Side-chain recognition between a nanobody and UPF0235 protein Mal15_14770

The nanobody covered a mixed surface on UPF0235 protein Mal15_14770, from Planctomycetota. A short, nonpolar stretch of β-strand offered backbone groups for hydrogen bonding, and around it lay mostly polar residues from helices, loops and other strands.

Target sequence: MNERWDCKQVDAQTIRFRVRVTPKAKQATVGGTHDGALKVAVTEAPENGKANQAVVKAIAKQLSISRSSVAIVSGQTSRVKSVEVHGVSADQATERLGV

Starting nanobody sequence: QVQLVESGGGLVQAGGSLRLSCAASGRSFRFPLMGWYRQAPGKQRELVAAITSDGETKYGDFVKGRFTISRGNAKNTVYLQMNSLSVEDTAVYYCAASNVFYDVGTRLGPEQMDYWGQGTQVTVSS

Predicted complex (target, then binder):
């Protein structure tokens, strides 16, 4: 069952969306939604920013873009985080993330 | 690829001032966090100053009001104005940046930074 996600076009080159993060997962995954947020699981622990860095890496990989085009802009200590992505449209992100 | 290039280091007499600059390339939008770290021989790399994308700043305790981090007009350019320098400030100074926003109330350790410059030497003579 597919849910629509809350993805905003902030400007011509930037989208913003929320992610819901599960750290210390058995496997890293990107996909599915929860309350409009993209679900992301990472194997890294939350300490010392490792999970956050893994989230950036996982999103960049799924979107086939550089990690330098992905930023966590709020919620670094929360399981729900706000992410900005540069250089991918909302439609492209929806397609590539399967949401 | 992201590259950070520092400049402005050198030799200065105690009590003097230096201004360090860092310019980033390979990033088309603003880093959530940029900062300066330093490392003296035999010591761990330590925070000097950091600035968030929304303009909040944090300084290492040893700074004691002597240094100021600021942004330049060019995207992802930061400066470190260093005044009242002493011999204890002698170190290699590194520019750093992160893809992740961290609140200035947190520790802001080196492990939170994704990109590092090669460093610029600052030497303070008595």
């Amino acid at each position: 069952m597919n849910e629509r996600w809350d993805c905003k076009q902030v400007d011509a080159q930037t989208i913003r969306f929320r992610v819901r993060v599960t750290p210390k997962a058995k496997q890293a995954t990107v996909g599915g939604t929860h309350d409009g947020a993209l679900k992301v699981a990472v194997t890294e622990a939350p300490e010392n920013g490792k999970a956050n860095q893994a989230v950036v890496k996982a999103i960049a990989k799924q979107l086939s873009i550089s990690r330098s085009s992905v930023a966590i802009v709020s919620g670094q200590t929360s399981r729900v985080k706000s992410v900005e992505v540069h250089g991918v449209s909302a439609d492209q992100a929806t397609e590539r993330l399967g949401v | 690829q992201v590259q950070l290039v520092e400049s402005g280091g050198g030799l200065v007499q105690a009590g003097g001032s230096l201004r360090l600059s860092c310019a980033a390339s390979g990033r088309s939008f603003r880093f959530p966090l940029m900062g300066w770290y330093r490392q003296a021989p035999g010591k761990q790399r330590e925070l000097v100053a950091a600035i968030t994308s929304d303009g909040e700043t944090k300084y290492g305790d040893f700074v004691k009001g002597r240094f100021t981090i600021s942004r330049g007009n060019a995207k992802n350019t930061v400066y470190l104005q260093m005044n009242s320098l002493s011999v204890e400030d002698t170190a290699v100074y590194y520019c750093a940046a992160s893809n992740v926003f961290y609140d200035v109330g947190t520790r802001l350790g080196p492990e939170q930074m994704d990109y590092w410059g090669q460093g610029t030497q600052v030497t303070v003579s008595s």

Residues are numbered sequentially along each chain, not by an antibody scheme. The target's nonpolar stretch ran from Val70 to Val73. The binder's CDR3 loop paired with its backbone at Ile72 and extended to target residues Asn48, Asn52, Gln53, Val56 and Gln76, while CDR1 met Ser68, Ser69, Ala71 and His86. All structures and binding effects described here are model predictions, and experiments might show otherwise. Each step made one edit to the best design so far.

Step 1. Y102W enlarged the ring of the binder's Tyr102, a CDR3 residue that rested against target Gln76. The variant ranked worse than the starting design and was set aside. It could not be placed on the target with confidence, so poor accommodation of the larger indole was only a possible explanation.

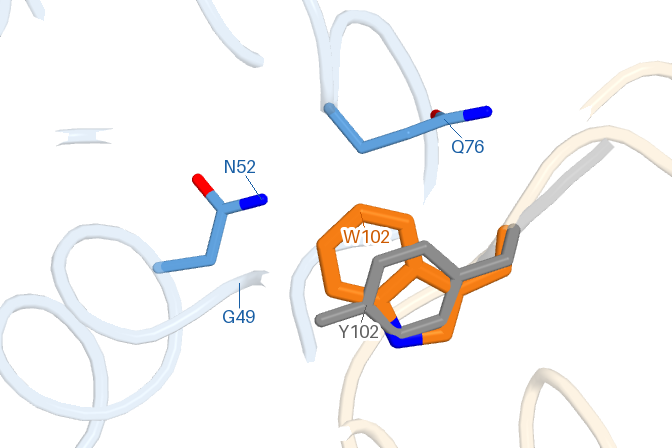
Y102W beside target Gly49, Asn52 and Gln76, with the old side chain in gray, the new one in orange and the target's residues in blue. The close-ups each come from a single predicted structure, whose polar contacts are dashed; the discussion ignores those that don't recur across predictions.

Step 2. R27S shortened Arg27 in CDR1, which formed a hydrogen bond to the backbone of target Ser68. Predicted binding was weaker, and arginine stayed. No reliable arrangement of the complex emerged, but serine probably lacked the reach to make the same bond.

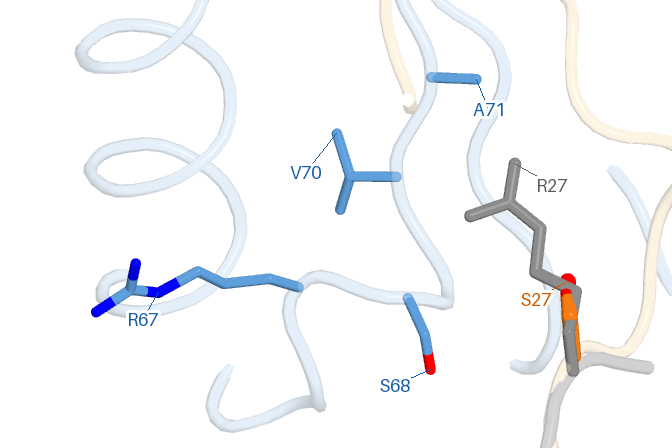
R27S, shown with target Arg67, Ser68, Val70 and Ala71.

Step 3. D114G removed the side chain of Asp114 in CDR3, a hydrogen-bond partner of target Gln53. This design ranked lower and was dropped. Its binding geometry was uncertain, and either the missing carboxylate or the backbone freedom of glycine could have been responsible.

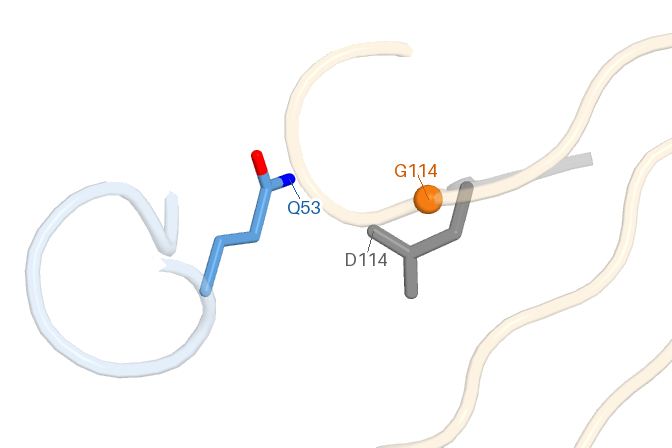
D114G next to target Gln53.

Step 4. In CDR1, Phe29 lay against target Ser69 and His86, and F29H exchanged its ring for an imidazole. The edit was predicted to impair binding and was not kept. The new contacts could not be assigned, though a smaller, more polar ring may have covered this patch less well.

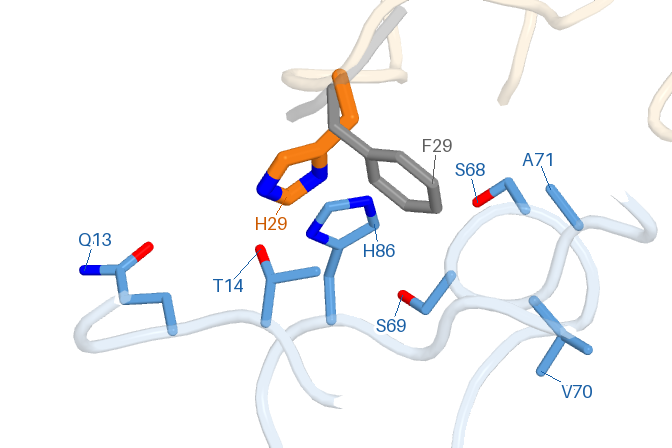
F29H among target residues including Gln13, Thr14, Ser69 and His86.

Step 5. D103Q put a longer, neutral amide in place of Asp103 in CDR3, which only grazed target Gln76. The result ranked worse, so aspartate remained. The variant had no dependable placement, and so slight an original contact did not explain the loss.

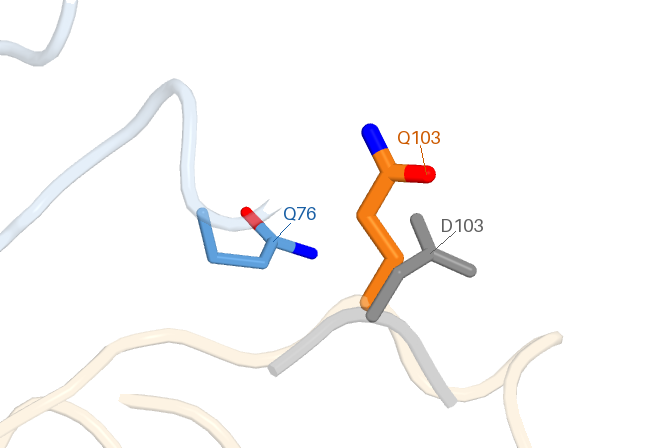
D103Q near target Gln76.

Step 6. Q112T introduced a short, branched side chain at the binder's Gln112, which brushed target Asn48 and Gln53. Predicted binding weakened, leaving the starting design in place. The modelled complex was too uncertain to interpret. Branching close to the backbone might have altered the shape of CDR3.

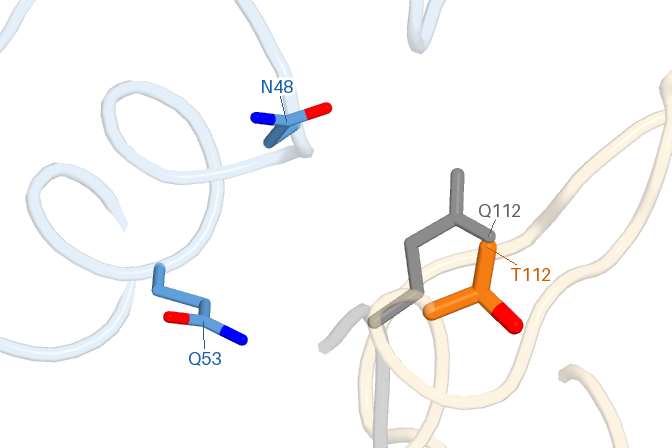
Q112T with target Asn48 and Gln53.

Step 7. N99L replaced Asn99 in CDR3 with a nonpolar residue of similar size. The asparagine touched target Val56, and its backbone was hydrogen-bonded to that of target Ile72. The variant ranked better and became the best design so far. Leu99 kept the backbone bond and settled against target Arg67 and Ser68, while the binder's Asp114 lost its hydrogen bond to target Gln53. Leucine probably suited the site because it can pack against the hydrocarbon parts of polar residues without the cost of stripping water from an amide.

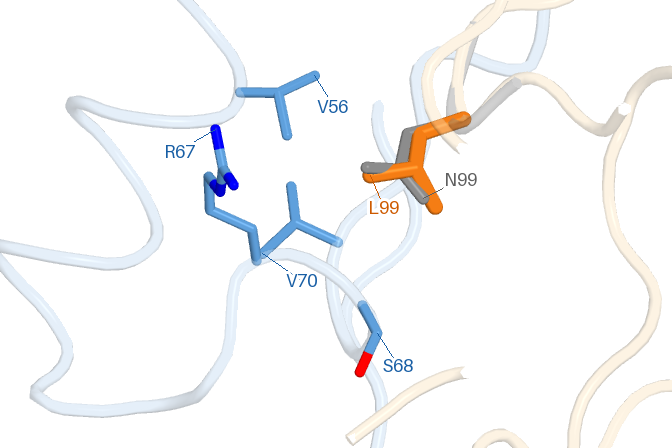
N99L amid target Val56, Arg67, Ser68 and Val70.

Step 8. S28T added a methyl group to Ser28 in CDR1. This serine had bonded to target His86 in the starting design but had no steady contact once Leu99 was present. The ranking was essentially unchanged, and serine was retained. Thr28 only skimmed His86, which suggested that the methyl had little to interact with.

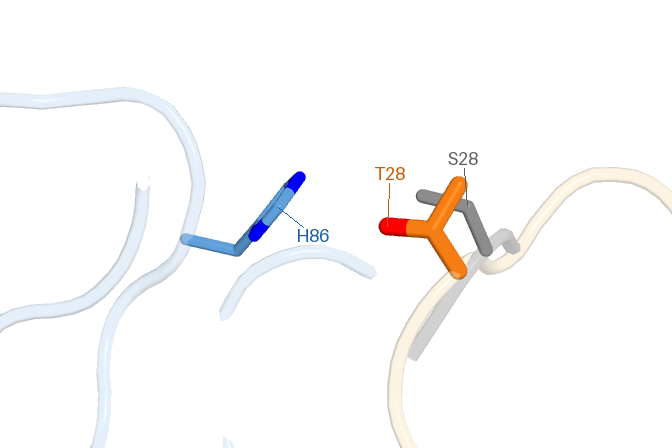
S28T beside target His86.

Step 9. D103N neutralized the binder's Asp103, still in marginal contact with target Gln76, while preserving its shape. Predicted binding was far weaker, and the edit was rejected. Asn103 made the same faint contact, so the interface offered no clear reason for the large drop.

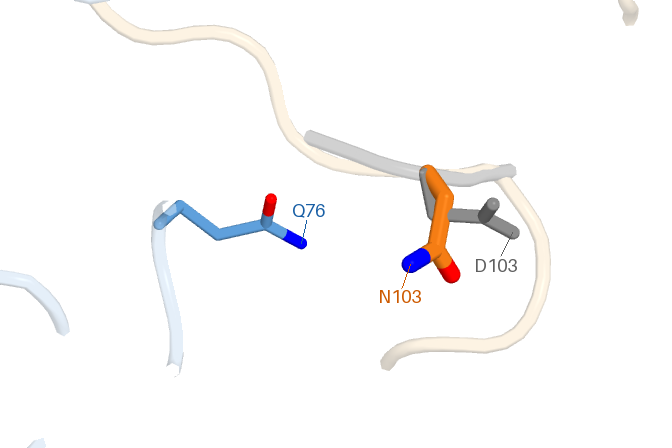
D103N alongside target Gln76.

Step 10. L99F placed an aromatic ring at the binder's Leu99, which leaned on target Arg67 and Ser68 and paired with the Ile72 backbone. The design ranked far lower, and leucine stayed. No trustworthy complex was obtained. A bulky, rigid ring may have held the two backbones too far apart to pair.

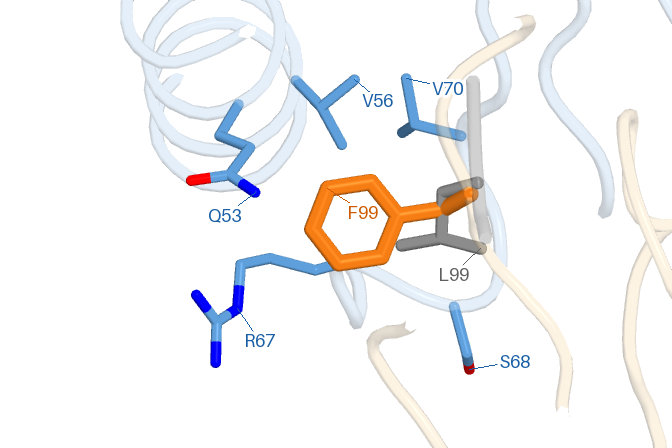
L99F with target Gln53, Val56, Arg67, Ser68 and Val70.

Step 11. D103G deleted the side chain of the binder's Asp103, at the fringe of target Gln76. The variant ranked about level with the best design so far and was not carried forward. Gly103 remained just within reach of Gln76. The negative charge was evidently dispensable, so its loss alone could not account for the glutamine and asparagine results. An effect on loop conformation was possible, but the contacts did not settle the matter.

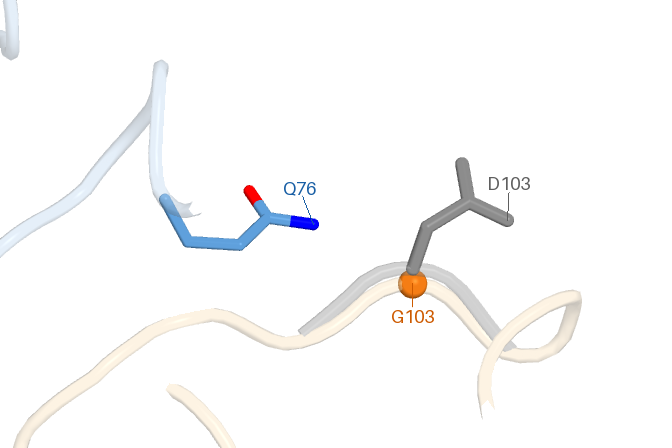
D103G, shown with target Gln76.

Step 12. L99S substituted a small hydroxyl side chain for the binder's Leu99, where it met target Arg67 and Ser68. The edit was predicted to impair binding severely and was discarded. The nanobody's position became uncertain, plausibly because serine supplied too little nonpolar surface beside the backbone pairing.

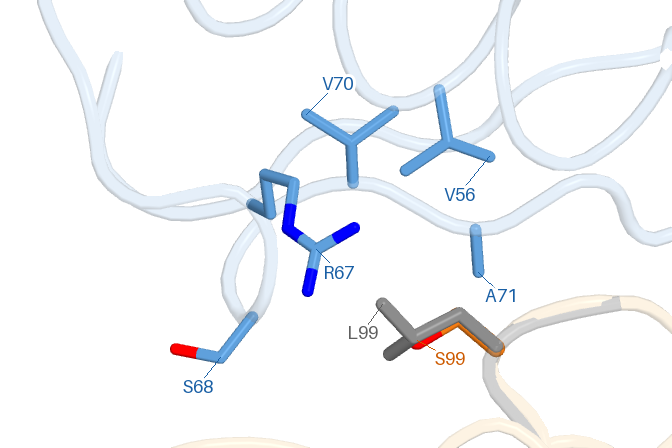
L99S among target Val56, Arg67, Ser68, Val70 and Ala71.

Step 13. L99G took away the whole side chain with which the binder's Leu99 contacted target Arg67 and Ser68. It ranked far worse, and leucine was again retained. There was no well-defined binding mode, and glycine probably left a gap and loosened the loop. Taken together, the variants at this position pointed to a need for both moderate size and nonpolar character.

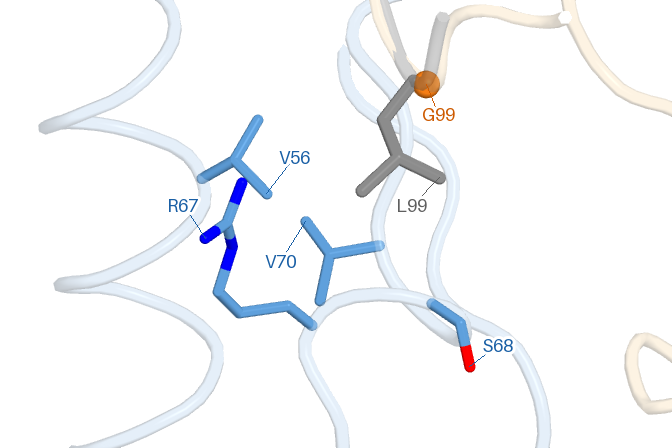
L99G near target Val56, Arg67, Ser68 and Val70.

Step 14. V100A trimmed Val100 in CDR3, which nestled against target Asn52 and Ile72. Predicted binding was much weaker, so valine stayed. The alanine variant's contacts could not be established. Valine sat between binder residues 99 and 101, both bonded to the Ile72 backbone, and its branches may have supported that pairing and shielded it from water.

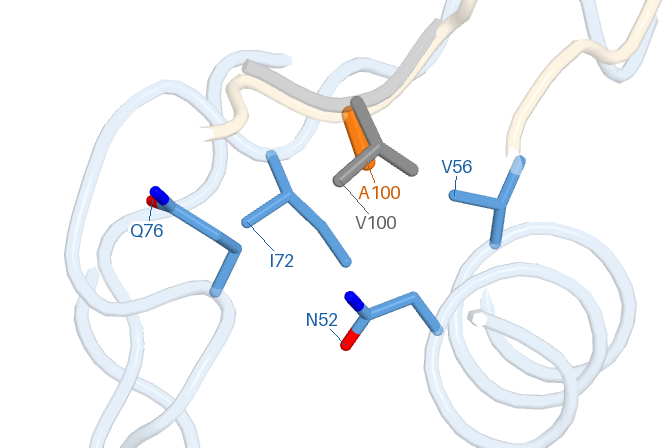
V100A with target Asn52, Val56, Ile72 and Gln76.

Step 15. Y102S removed the ring of the binder's Tyr102, which in this design lightly touched target Gly49, Asn52 and Gln76. The variant ranked lower and was not adopted, even though Ser102 formed a hydrogen bond to Gln76. Such a bond competes with water and may not have repaid the loss of the ring's broad surface. With tryptophan also disfavored earlier, tyrosine appeared to be the best fit of those tried.

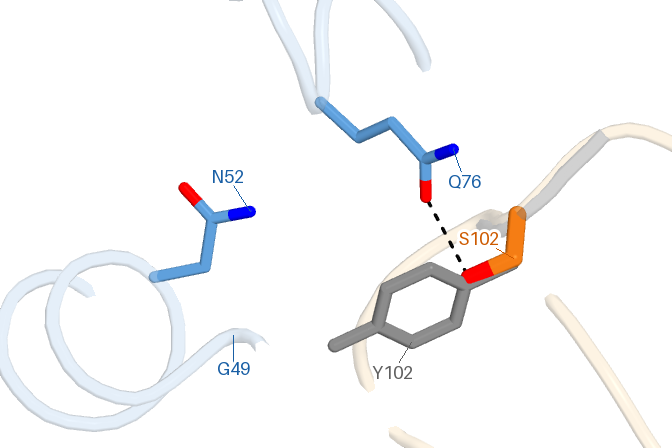
Y102S beside target Gly49, Asn52 and Gln76.

Step 16. F29Y added a hydroxyl to Phe29 in CDR1, whose ring lay against target His86. The design ranked far higher, and the edit was kept. Tyr29 packed against the same histidine with no new hydrogen bond evident, so its contacts did not explain the size of the gain. Perhaps tyrosine preserved the six-membered ring that F29H had given up while presenting a tip better suited to polar surroundings.

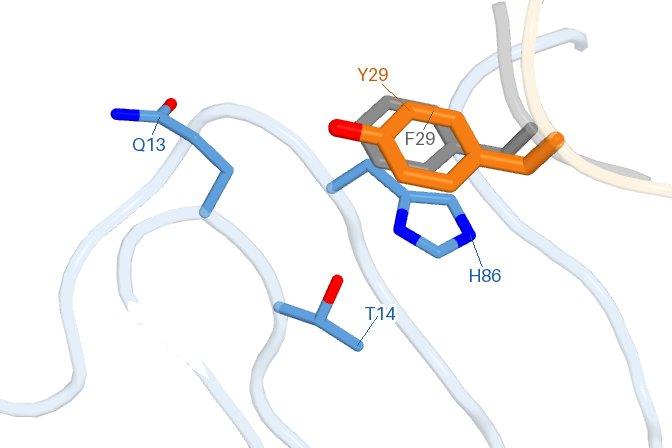
F29Y with target Gln13, Thr14 and His86.

The best design overall was F29Y/N99L, which ranked far better than the start and had a confidently predicted interface. In that complex the binder's Asp114 formed a salt bridge with target Arg67.

Final nanobody sequence: QVQLVESGGGLVQAGGSLRLSCAASGRSYRFPLMGWYRQAPGKQRELVAAITSDGETKYGDFVKGRFTISRGNAKNTVYLQMNSLSVEDTAVYYCAASLVFYDVGTRLGPEQMDYWGQGTQVTVSS

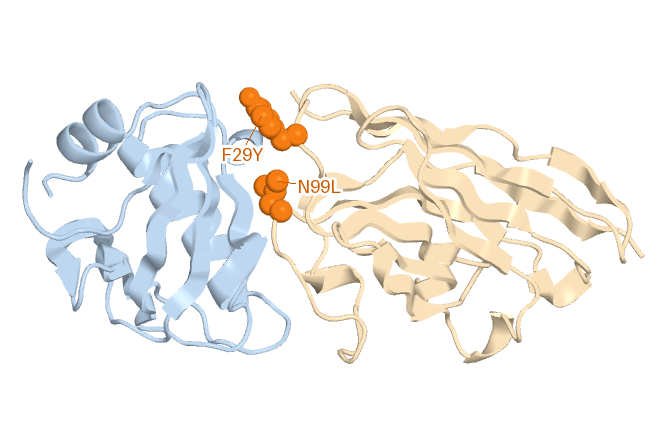
The whole final complex, with the target in pale blue, the binder in pale orange and the side chains that differ from the start as orange spheres.

For this target, the predictions favored a binder that paired the backbone of CDR3 residues 99 and 101 with target Ile72 and surrounded that pairing with fitted nonpolar side chains. Leucine was preferred at 99, against target Arg67 and Ser68, and valine at 100, against Asn52 and Ile72. In CDR1 they favored tyrosine at 29, on target His86, and a long hydrogen-bond donor, arginine, at 27 to reach the Ser68 backbone. The binder's Tyr102, Gln112 and Asp114 outranked the replacements tried, whereas Pro32, Phe101 and Glu111 made contacts that were never tested by an edit.

The predictions argued against polar, tiny or aromatic residues at binder position 99, a smaller side chain at 100, histidine at 29, and trading the ring at 102 for a hydrogen bond. Threonine at 28 and glycine at 103 were tolerated, but amides at 103 were not, so even a position with little target contact could not be assumed free to change.